Redesigning a nanobody against a plasmid stabilization protein

The target is a plasmid stabilization system protein from Planctomycetaceae.

Target sequence: MKHFVNLLPDAERELTEIWLAADDRDAVTEAADRIEKALAHDPASFGESRGDGSRISFAPPLAVRFSVMVDDRRVDLGHFWQIADRSR

Starting nanobody, numbered sequentially along the chain: QVQLVESGGGLVQAGGSLRLSCAASGIDFDDYSMAWYRQDPGKQRALVARILSSGTAFYDDSVKGRFTISRDNAKNTVHLQMNSLKPEDTAVYYCNAKEAGETPEYWGQGTQVTVSS

The predicted pose of the binder on its target:
Amino acid sequence: MKHFVNLLPDAERELTEIWLAADDRDAVTEAADRIEKALAHDPASFGESRGDGSRISFAPPLAVRFSVMVDDRRVDLGHFWQIADRSR
Amino acid sequence: QVQLVESGGGLVQAGGSLRLSCAASGIDFDDYSMAWYRQDPGKQRALVARILSSGTAFYDDSVKGRFTISRDNAKNTVHLQMNSLKPEDTAVYYCNAKEAGETPEYWGQGTQVTVSS
């Protein structure tokens, strides 16, 4: 079934700050929603391992660092930051 | 048949509170971000607050600290708790539902909020 996506305090603050400052707030909310849905469904297939047990993934204009707690069916979102969409 | 039905609007004095509710049907509510928009006469709808399926919430600067958006996925409802209301908050408030990566978004019929003083 789905994983519980847990937005840790630093990630919540960072996402809020990015959203408030964004020229296109809808793009930020769309990216956040895509990230959270993907992590709820299949967190092991999302992003790249970082060797410290955390993972990083990108959905421009956002990037996220997260950890998967498999035994708890939980994903902890630790950090968000803004990236440019250079693939256009 | 997606249907969003707002309730809880009305007339209130400045400094008062209202709680708006929106009941959703015809969607898989857990997959939708929900939002409240407002519309002033002659203007376009403006985002007031949005809540993702996870419960992550975003607020326009003008309402942060006064309004709280929340959702109850078991009852397919989203709420807007509106505290410390000001005359400038007077508007028609609309419920909005959108699924990430999908083009269609859905709207309710709106509920009037009027703040006197």
């Amino acid at each position: 079934m789905k994983h519980f996506v847990n937005l840790l305090p630093d990630a919540e603050r960072e996402l809020t700050e990015i959203w408030l400052a964004a020229d296109d707030r809808d793009a930020v909310t769309e990216a956040a929603d895509r990230i959270e849905k993907a992590l709820a469904h299949d967190p092991a297939s999302f992003g790249e391992s970082r060797g410290d047990g955390s993972r990083i993934s990108f959905a421009p204009p956002l990037a996220v660092r997260f950890s998967v707690m498999v035994d708890d069916r939980r994903v902890d979102l630790g950090h968000f930051w803004q990236i440019a969409d250079r693939s256009r | 048949q997606v249907q969003l039905v707002e309730s809880g609007g009305g007339l209130v004095q400045a400094g008062g509170s209202l709680r708006l509710s929106c009941a959703a049907s015809g969607i898989d509510f857990d997959d939708y971000s929900m939002a409240w928009y407002r519309q002033d006469p002659g203007k376009q709808r403006a985002l007031v607050a949005r809540i993702l399926s996870s419960g992550t919430a975003f607020y326009d600067d003008s309402v942060k600290g006064r309004f709280t958006i929340s959702r109850d996925n078991a009852k397919n409802t989203v709420h807007l708790q509106m505290n410390s209301l000001k005359p400038e908050d007077t508007a028609v408030y609309y419920c909005n539902a959108k699924e990430a990566g999908e083009t269609p978004e859905y709207w309710g019929q709106g509920t009037q909020v009027t703040v006197s003083s």

All structures and binding effects here are computed, not measured.

1. Q: Hypothetically, would Phe58→Ile, Tyr59→Glu and Gly101→Tyr make the nanobody better or worse at binding? A: Far worse, by prediction, so the starting design remains the baseline. In that design, Phe58 in the CDR2 loop rests against target Leu15, Trp19 and Thr29, Tyr59 grazes target Trp19 and Leu20, and Gly101 in CDR3 makes a backbone hydrogen bond to target Glu30. The mutant cannot be placed reliably, and no single change can be blamed.

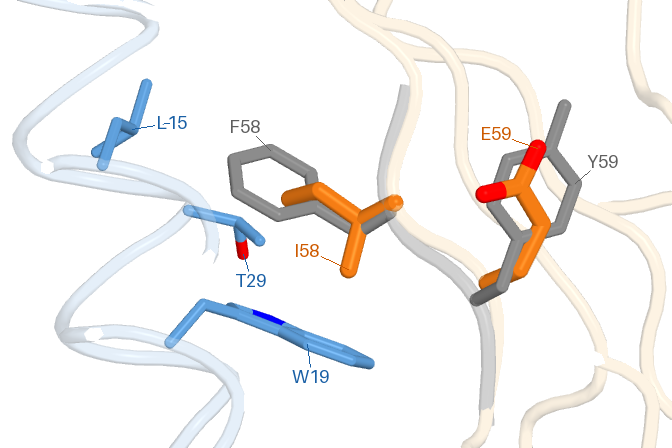
Phe58→Ile and Tyr59→Glu overlaid on the baseline pose, with old side chains gray, new ones orange, and target Leu15, Trp19 and Thr29 blue. Dashes in these pictures mark polar contacts in a single prediction; the discussion ignores those that don't recur across predictions.

2. Q: Would you expect Gly101→Asp to destabilise the complex? A: No, predicted stability stays about the same, and the baseline stands. This CDR3 position trades its backbone hydrogen bond to target Glu30 for a salt bridge with target Arg34. The gain and loss may simply cancel.

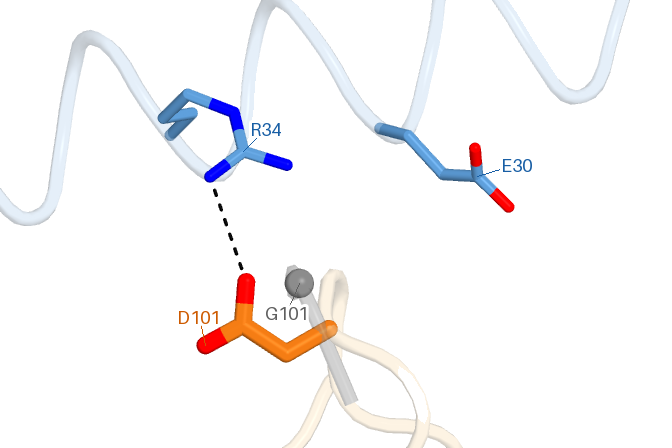
Gly101→Asp beside target Glu30 and Arg34.

3. Q: Could you assess whether Tyr59→Val makes a better or a worse binder? A: A far better one, as modelled, and it becomes the baseline. Both side chains at this CDR2 position only brush target Trp19 and Leu20, so the contacts don't explain the gain. Valine favors extended backbones and might steady the segment carrying the binder's Phe58.

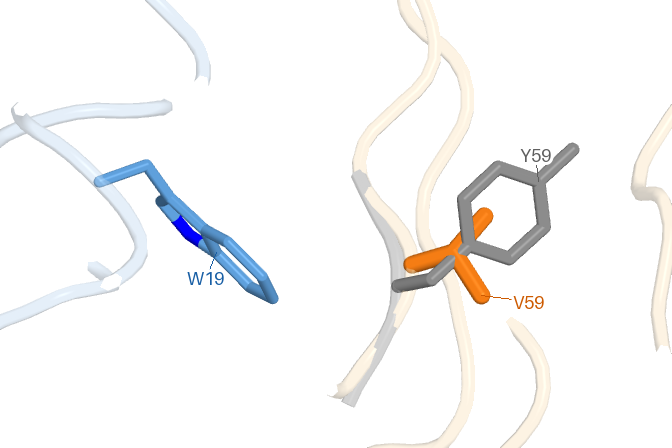
Tyr59→Val beside target Trp19.

4. Q: The claim is that the Ser33→Asn mutant binds better than the baseline. Agree or disagree? A: Disagree; it is predicted to bind worse and is dropped. The CDR1 serine hardly reaches target Asp33, while the longer asparagine hydrogen-bonds to it. However, binder Glu99 loses its salt bridge with target Lys37, and binder Gly101 its bond to target Glu30. Together, these losses may outweigh the new bond.

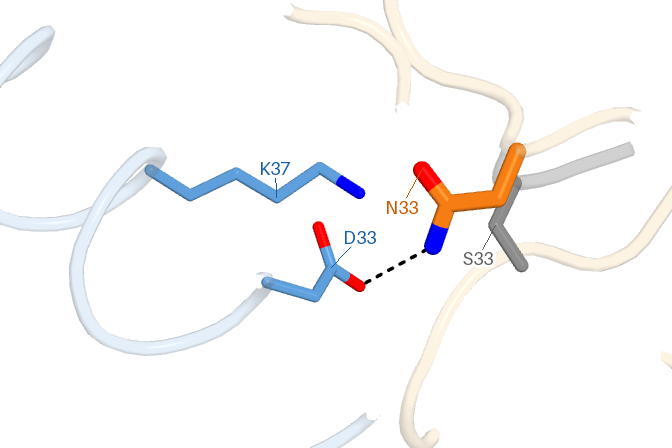
Ser33→Asn beside target Asp33 and Lys37.

5. Q: Could you say whether Arg50→Ile, Phe58→Met and Ala100→Val together favor binding? A: No, they are predicted to be strongly unfavorable. In CDR2, Ile50 keeps target Thr29 and adds Trp19, while Met58 holds target Leu15 and Trp19 but trades Thr29 for Thr16. In CDR3, Val100 stays on target Asp33 but shifts from Arg34 to Glu30, and binder Glu99 loses its bridge to target Lys37. Flexible methionine may replace a flat ring poorly, though its effect isn't isolated.

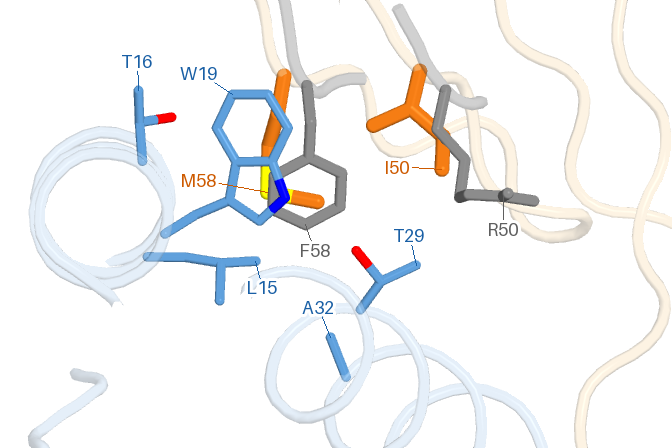
Phe58→Met and Arg50→Ile near target Leu15, Thr16, Trp19 and Thr29.

6. Q: Is the mutant with Ser33→Ala, Phe58→Ser and Val59→Ser likely to gain or lose affinity? A: It is expected to lose a great deal. No dependable binding arrangement emerges. Binder positions 33 and 59 touch the target only lightly in the baseline, but small, polar serines replace both the helpful valine and the ring covering target Leu15 and Trp19. Either loss could matter.

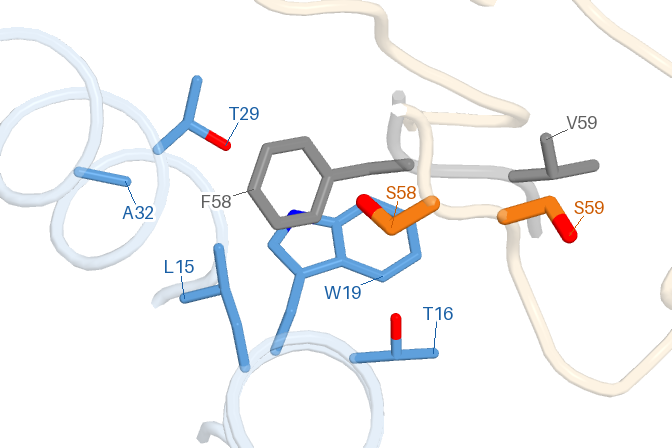
Phe58→Ser and Val59→Ser near target Leu15, Trp19 and Thr29.

7. Q: Hypothetically, would Ser53→Val, Thr56→Phe and Phe58→Tyr, all in CDR2, leave this nanobody worse at binding the target or better? A: Far worse, in the prediction. The baseline's Ser53 skims target Asp33 and Lys37, and its Thr56 leans on target Leu7 and hydrogen-bonds to Glu36. Tyrosine at binder position 58 would bring a hydroxyl to a largely nonpolar patch, but the mutant's placement is too uncertain to identify a cause.

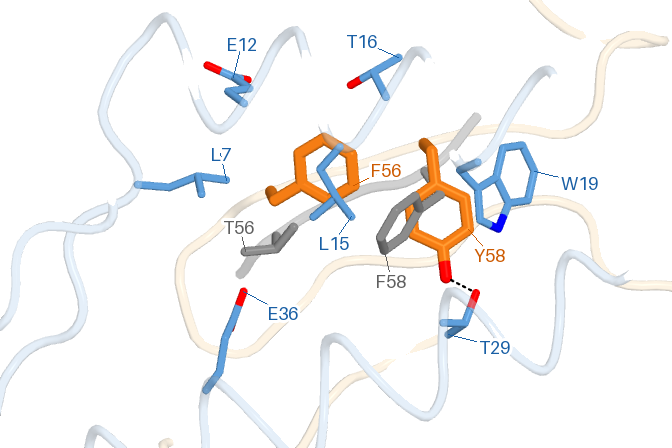
Thr56→Phe and Phe58→Tyr near target Leu7, Leu15, Trp19 and Glu36.

8. Q: Would you expect Arg50→Tyr to destabilise the complex? A: Yes, the predicted destabilisation is large. Arg50 in CDR2 lies against target Thr29, and with tyrosine there the nanobody finds no convincing fit. A broad, rigid ring may not suit a space that a slender, flexible side chain can thread through.

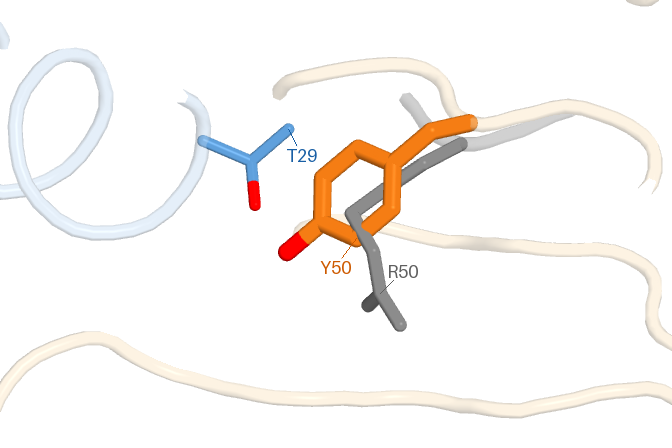
Arg50→Tyr beside target Thr29.

9. Q: Do Ser33→Asp, Leu52→Phe and Gly101→Ser make a better or a worse binder? A: A far worse one, as computed, with no trustworthy pose. The new aspartate could be repelled by the target's own Asp33, and phenylalanine could crowd target Ala32 and Asp33, where CDR2's Leu52 sits. Serine might also disturb the backbone bond from binder position 101 to target Glu30. These possibilities can't be separated.

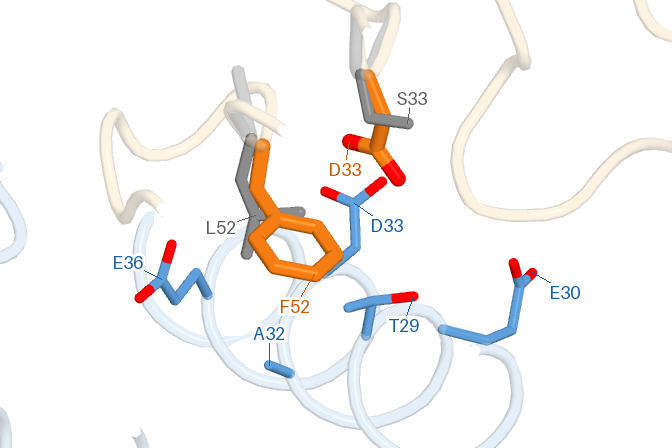
Leu52→Phe and Ser33→Asp overlaid on the baseline pose near target Ala32, Asp33 and Glu36.

10. Q: The claim is that Asp31→Leu, Ser53→Pro and Thr56→Val improve on the baseline. Agree or disagree? A: Disagree; predicted binding is far worse. Asp31 in CDR1 has a backbone hydrogen bond to target Lys37, whereas leucine makes no lasting contact. Binder Pro53 still grazes target Asp33 but no longer Lys37. Binder Val56 keeps target Leu7 but lacks the hydroxyl that bonds to Glu36. Losing polar contacts without adding packing plausibly contributes.

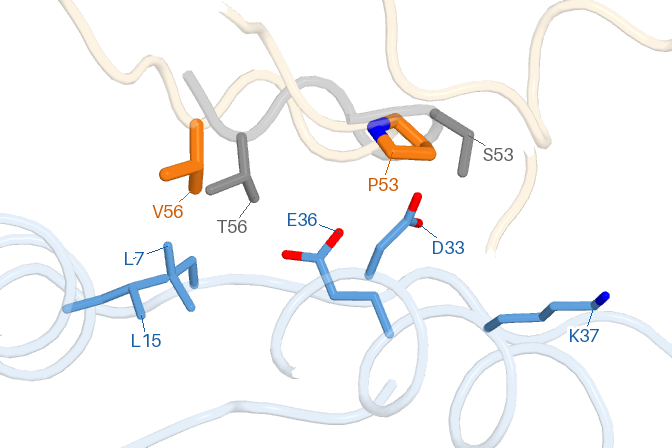
Thr56→Val and Ser53→Pro near target Leu7, Asp33, Glu36 and Lys37.

11. Q: Could you say whether Ala100→Arg is a favorable change? A: It is predicted to be neutral and isn't kept. The CDR3 alanine nestles against target Asp33 and Arg34. Arginine forms a salt bridge with target Asp33 but also lies against the like-charged Lys37. Binder Lys98 gains a bridge to target Asp26, while binder Asp31 and Glu99 lose their bonds to target Lys37. The effects seem to balance.

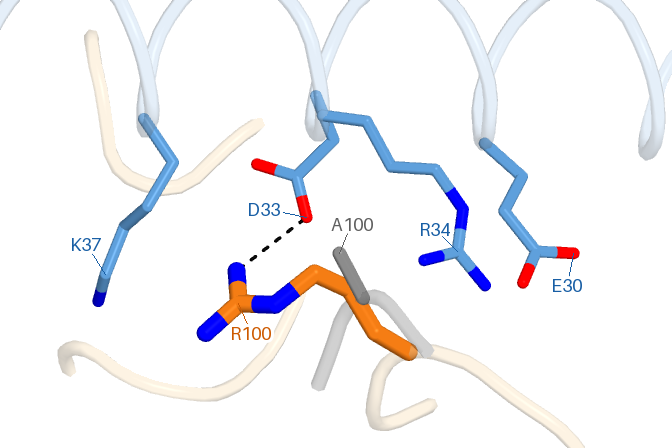
Ala100→Arg near target Asp33, Arg34 and Lys37.

12. Q: Is the mutant with Asp31→Asn, Leu52→Trp and Ser53→Thr likely to gain or lose affinity? A: It is predicted to lose heavily, and its position on the target is unresolved. The original residues face target Ala32, Asp33 and Lys37 along one helix. Tryptophan is much the largest increase in size and may not fit there, although the milder changes could contribute.

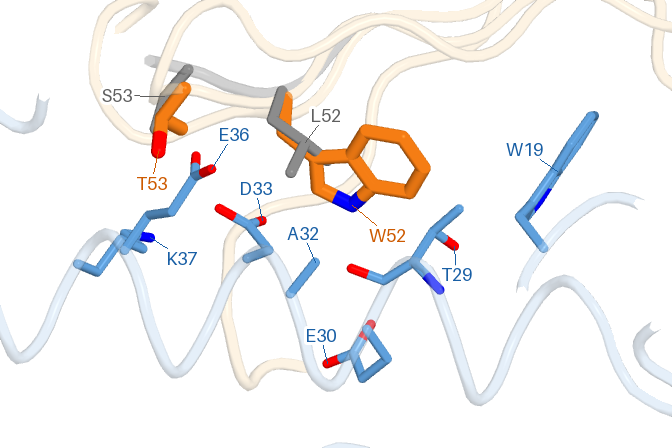
Leu52→Trp and Ser53→Thr overlaid on the baseline pose near target Ala32, Asp33 and Lys37.

13. Q: Hypothetically, would Ser53→Arg make this binder worse at binding the target or better? A: Worse, as modelled. Serine only skims target Asp33 and Lys37, while arginine presses against that lysine, and binder Asp31 loses its backbone bond to it. Bringing positive side chains together may be the cost. The baseline still carries only Tyr59→Val.

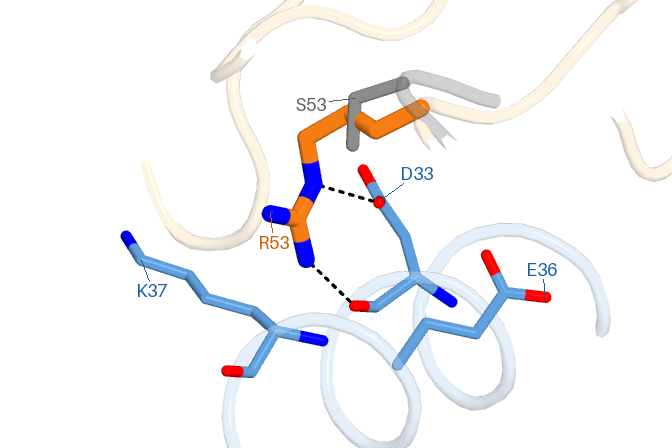
Ser53→Arg near target Asp33, Glu36 and Lys37.

14. Q: Would you expect Arg50→Gln, Leu52→Gln and Thr56→Phe to destabilise the complex? A: No, the complex is predicted to be stabilised, and this becomes the baseline. Binder Gln50 stays against target Thr29. Binder Gln52 replaces leucine's packing against target Ala32 and Asp33 with a hydrogen bond to Asp33 and contact with Glu36. Binder Phe56 gives up threonine's bond to target Glu36 but spreads across Leu7, Glu12 and Leu15. Elsewhere, binder Asp31 bridges to target Lys2, and binder Ser33 and Ser53 hydrogen-bond to target Asp33 and Glu36 respectively, while the backbone bonds to target Lys37 and Glu30 disappear. An amide facing acids and a ring covering leucines both make chemical sense, but the credit belongs to the set. Phe56 also appears in mutant 7, which suggests its companions there were the problem.

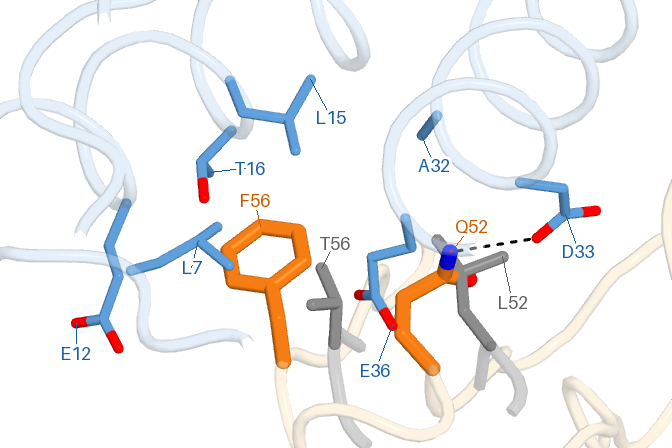
Thr56→Phe and Leu52→Gln near target Leu7, Glu12, Leu15, Asp33 and Glu36.

15. Q: Could you assess whether Tyr32→His, Ser53→Pro and Glu105→Gly make a better or a worse binder? A: A better one, by prediction, and all are carried forward. Positions 32 in CDR1 and 105 in CDR3 have no persistent target contact before or after, and proline reduces serine's hydrogen bond with target Glu36 to a light touch. Binder Asp28 gains a salt bridge with target Lys2 and binder Asp31 a hydrogen bond to target His41, while binder Glu102 loses its bridge to target Lys37. The benefit may be indirect, through loop shape.

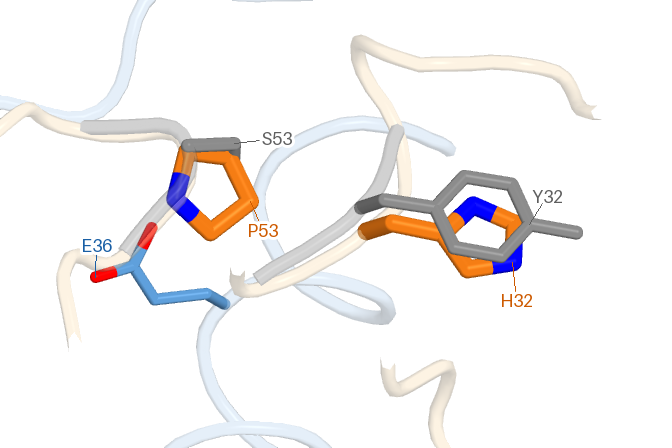
Ser53→Pro and Tyr32→His with target Glu36.

16. Q: The claim is that the Asp31→Glu mutant binds better than the baseline. Agree or disagree? A: Disagree; predicted binding is about equal, so aspartate stays. The longer acid keeps both the salt bridge with target Lys2 and the hydrogen bond to His41. Binder Asp28 loses its own bridge to that lysine, apparently at little net cost.

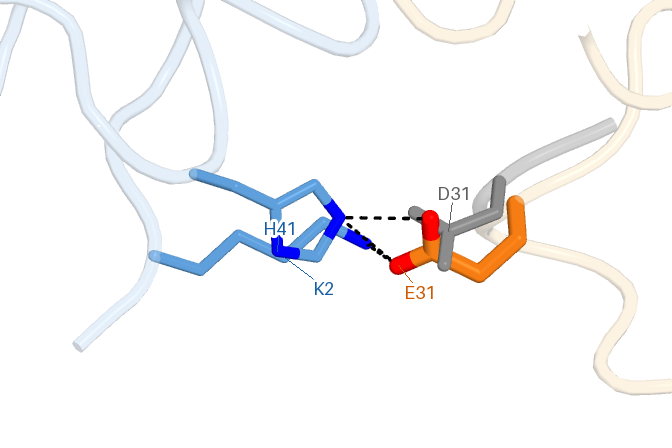
Asp31→Glu beside target Lys2 and His41.

17. Q: Are Asp28→Glu, Phe56→Trp and Phe58→Tyr favorable for binding? A: No, they are computed to be very unfavorable, and the nanobody sits differently. Binder Glu28 loses hold of target Lys2. Binder Trp56 keeps target Leu15 but exchanges Leu7, Glu12 and Thr16 for Val5, Ala32, Glu36 and Leu77. Binder Tyr58 leaves target Leu15, Trp19, Thr29 and Ala32 for Phe4. Even conservative changes can together upset a close fit.

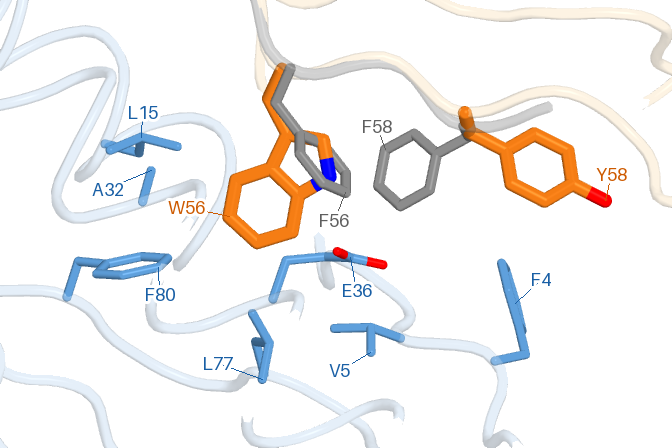
Phe56→Trp and Phe58→Tyr, with the old binder overlaid on the new pose, near target Phe4, Val5, Leu15 and Leu77.

18. Q: Is the mutant with Ser33→Thr, Phe58→Arg and Glu99→Leu likely to gain or lose affinity? A: A large loss is expected, and no credible complex emerges. Arginine would put a charge on the nonpolar patch around target Leu15 and Trp19, leucine cannot keep the salt bridge to target Lys37, and threonine might disturb serine's hydrogen bond to target Asp33. Any of these could contribute.

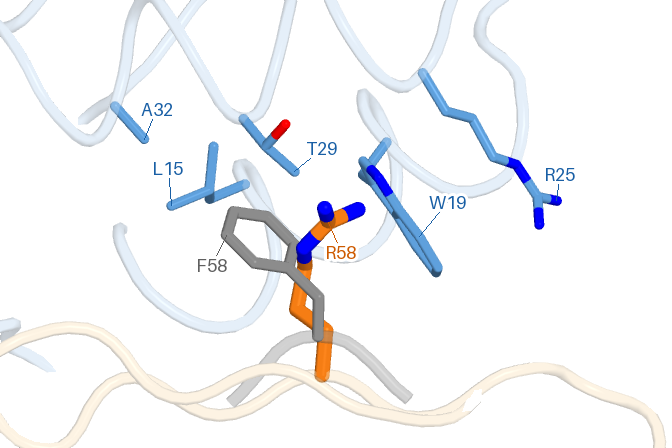
Phe58→Arg overlaid on the baseline pose near target Leu15, Trp19 and Arg25.

19. Q: Hypothetically, would the nanobody be worse at binding the target or better with Asp31→Tyr, Phe58→Tyr and Lys98→Arg? A: Far worse, by prediction, with no reliable placement. Binder position 31 loses the acid that engages target Lys2 and His41, and position 58 again gains a hydroxyl that may be costly to bury. Lys98 in CDR3 only brushes target Asp33, making it a less obvious suspect.

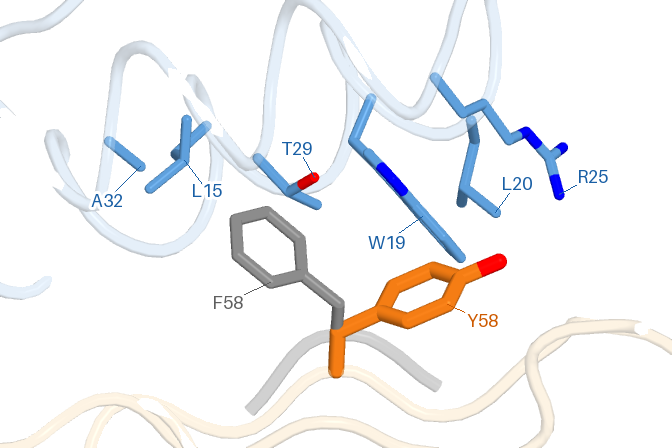
Phe58→Tyr overlaid on the baseline pose near target Leu15, Trp19, Thr29 and Ala32.

The best design overall is mutant 15, which is predicted to bind far better than the start. It carries Tyr32→His, Arg50→Gln, Leu52→Gln, Ser53→Pro, Thr56→Phe, Tyr59→Val and Glu105→Gly.

Final sequence: QVQLVESGGGLVQAGGSLRLSCAASGIDFDDHSMAWYRQDPGKQRALVAQIQPSGFAFVDDSVKGRFTISRDNAKNTVHLQMNSLKPEDTAVYYCNAKEAGETPGYWGQGTQVTVSS

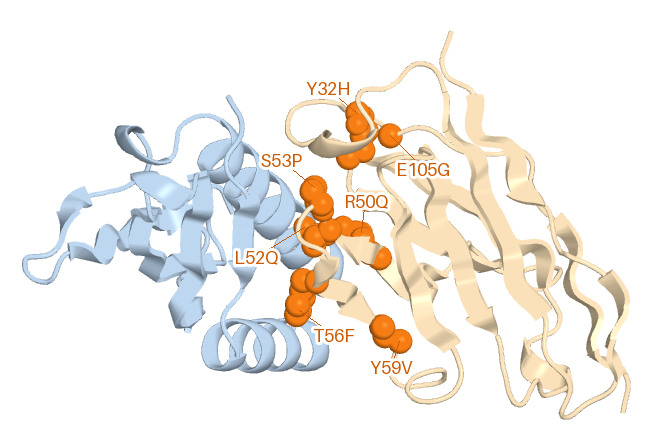
The final complex, with the target pale blue, the binder pale orange and side chains that differ from the start as orange spheres.

So what does this target want? The predictions favor a nonpolar core built on CDR2. Binder Phe58 covers target Leu15, Trp19, Thr29 and Ala32, binder Phe56 covers target Leu7, Glu12, Leu15 and Thr16, and framework Leu47 adds contact with target Trp19. Valine at binder position 59 is the only change that improves predicted binding on its own, despite scarcely touching the target.

Around that core, the predictions favor neutral hydrogen-bonding side chains facing the target's acids: binder Ser33, Gln50 and Gln52 for target Asp33, and binder Ser54 for target Glu36. The binder's acids meet the target's bases, with Asp28 and Asp31 on target Lys2, Asp60 and Asp61 on target Arg25, and Glu99 on target Lys37. Glutamate serves about as well at binder position 31, and a small alanine suffices at 100.

In the binder, the predictions disfavor tyrosine at 50, asparagine at 33 and arginine at 53, each tested alone. Large rings at 52 and every replacement tried for Phe58, even tyrosine, also accompany large predicted losses. Those always come with other changes, so the evidence is less direct, but it favors keeping position 52 slim and leaving Phe58 in place.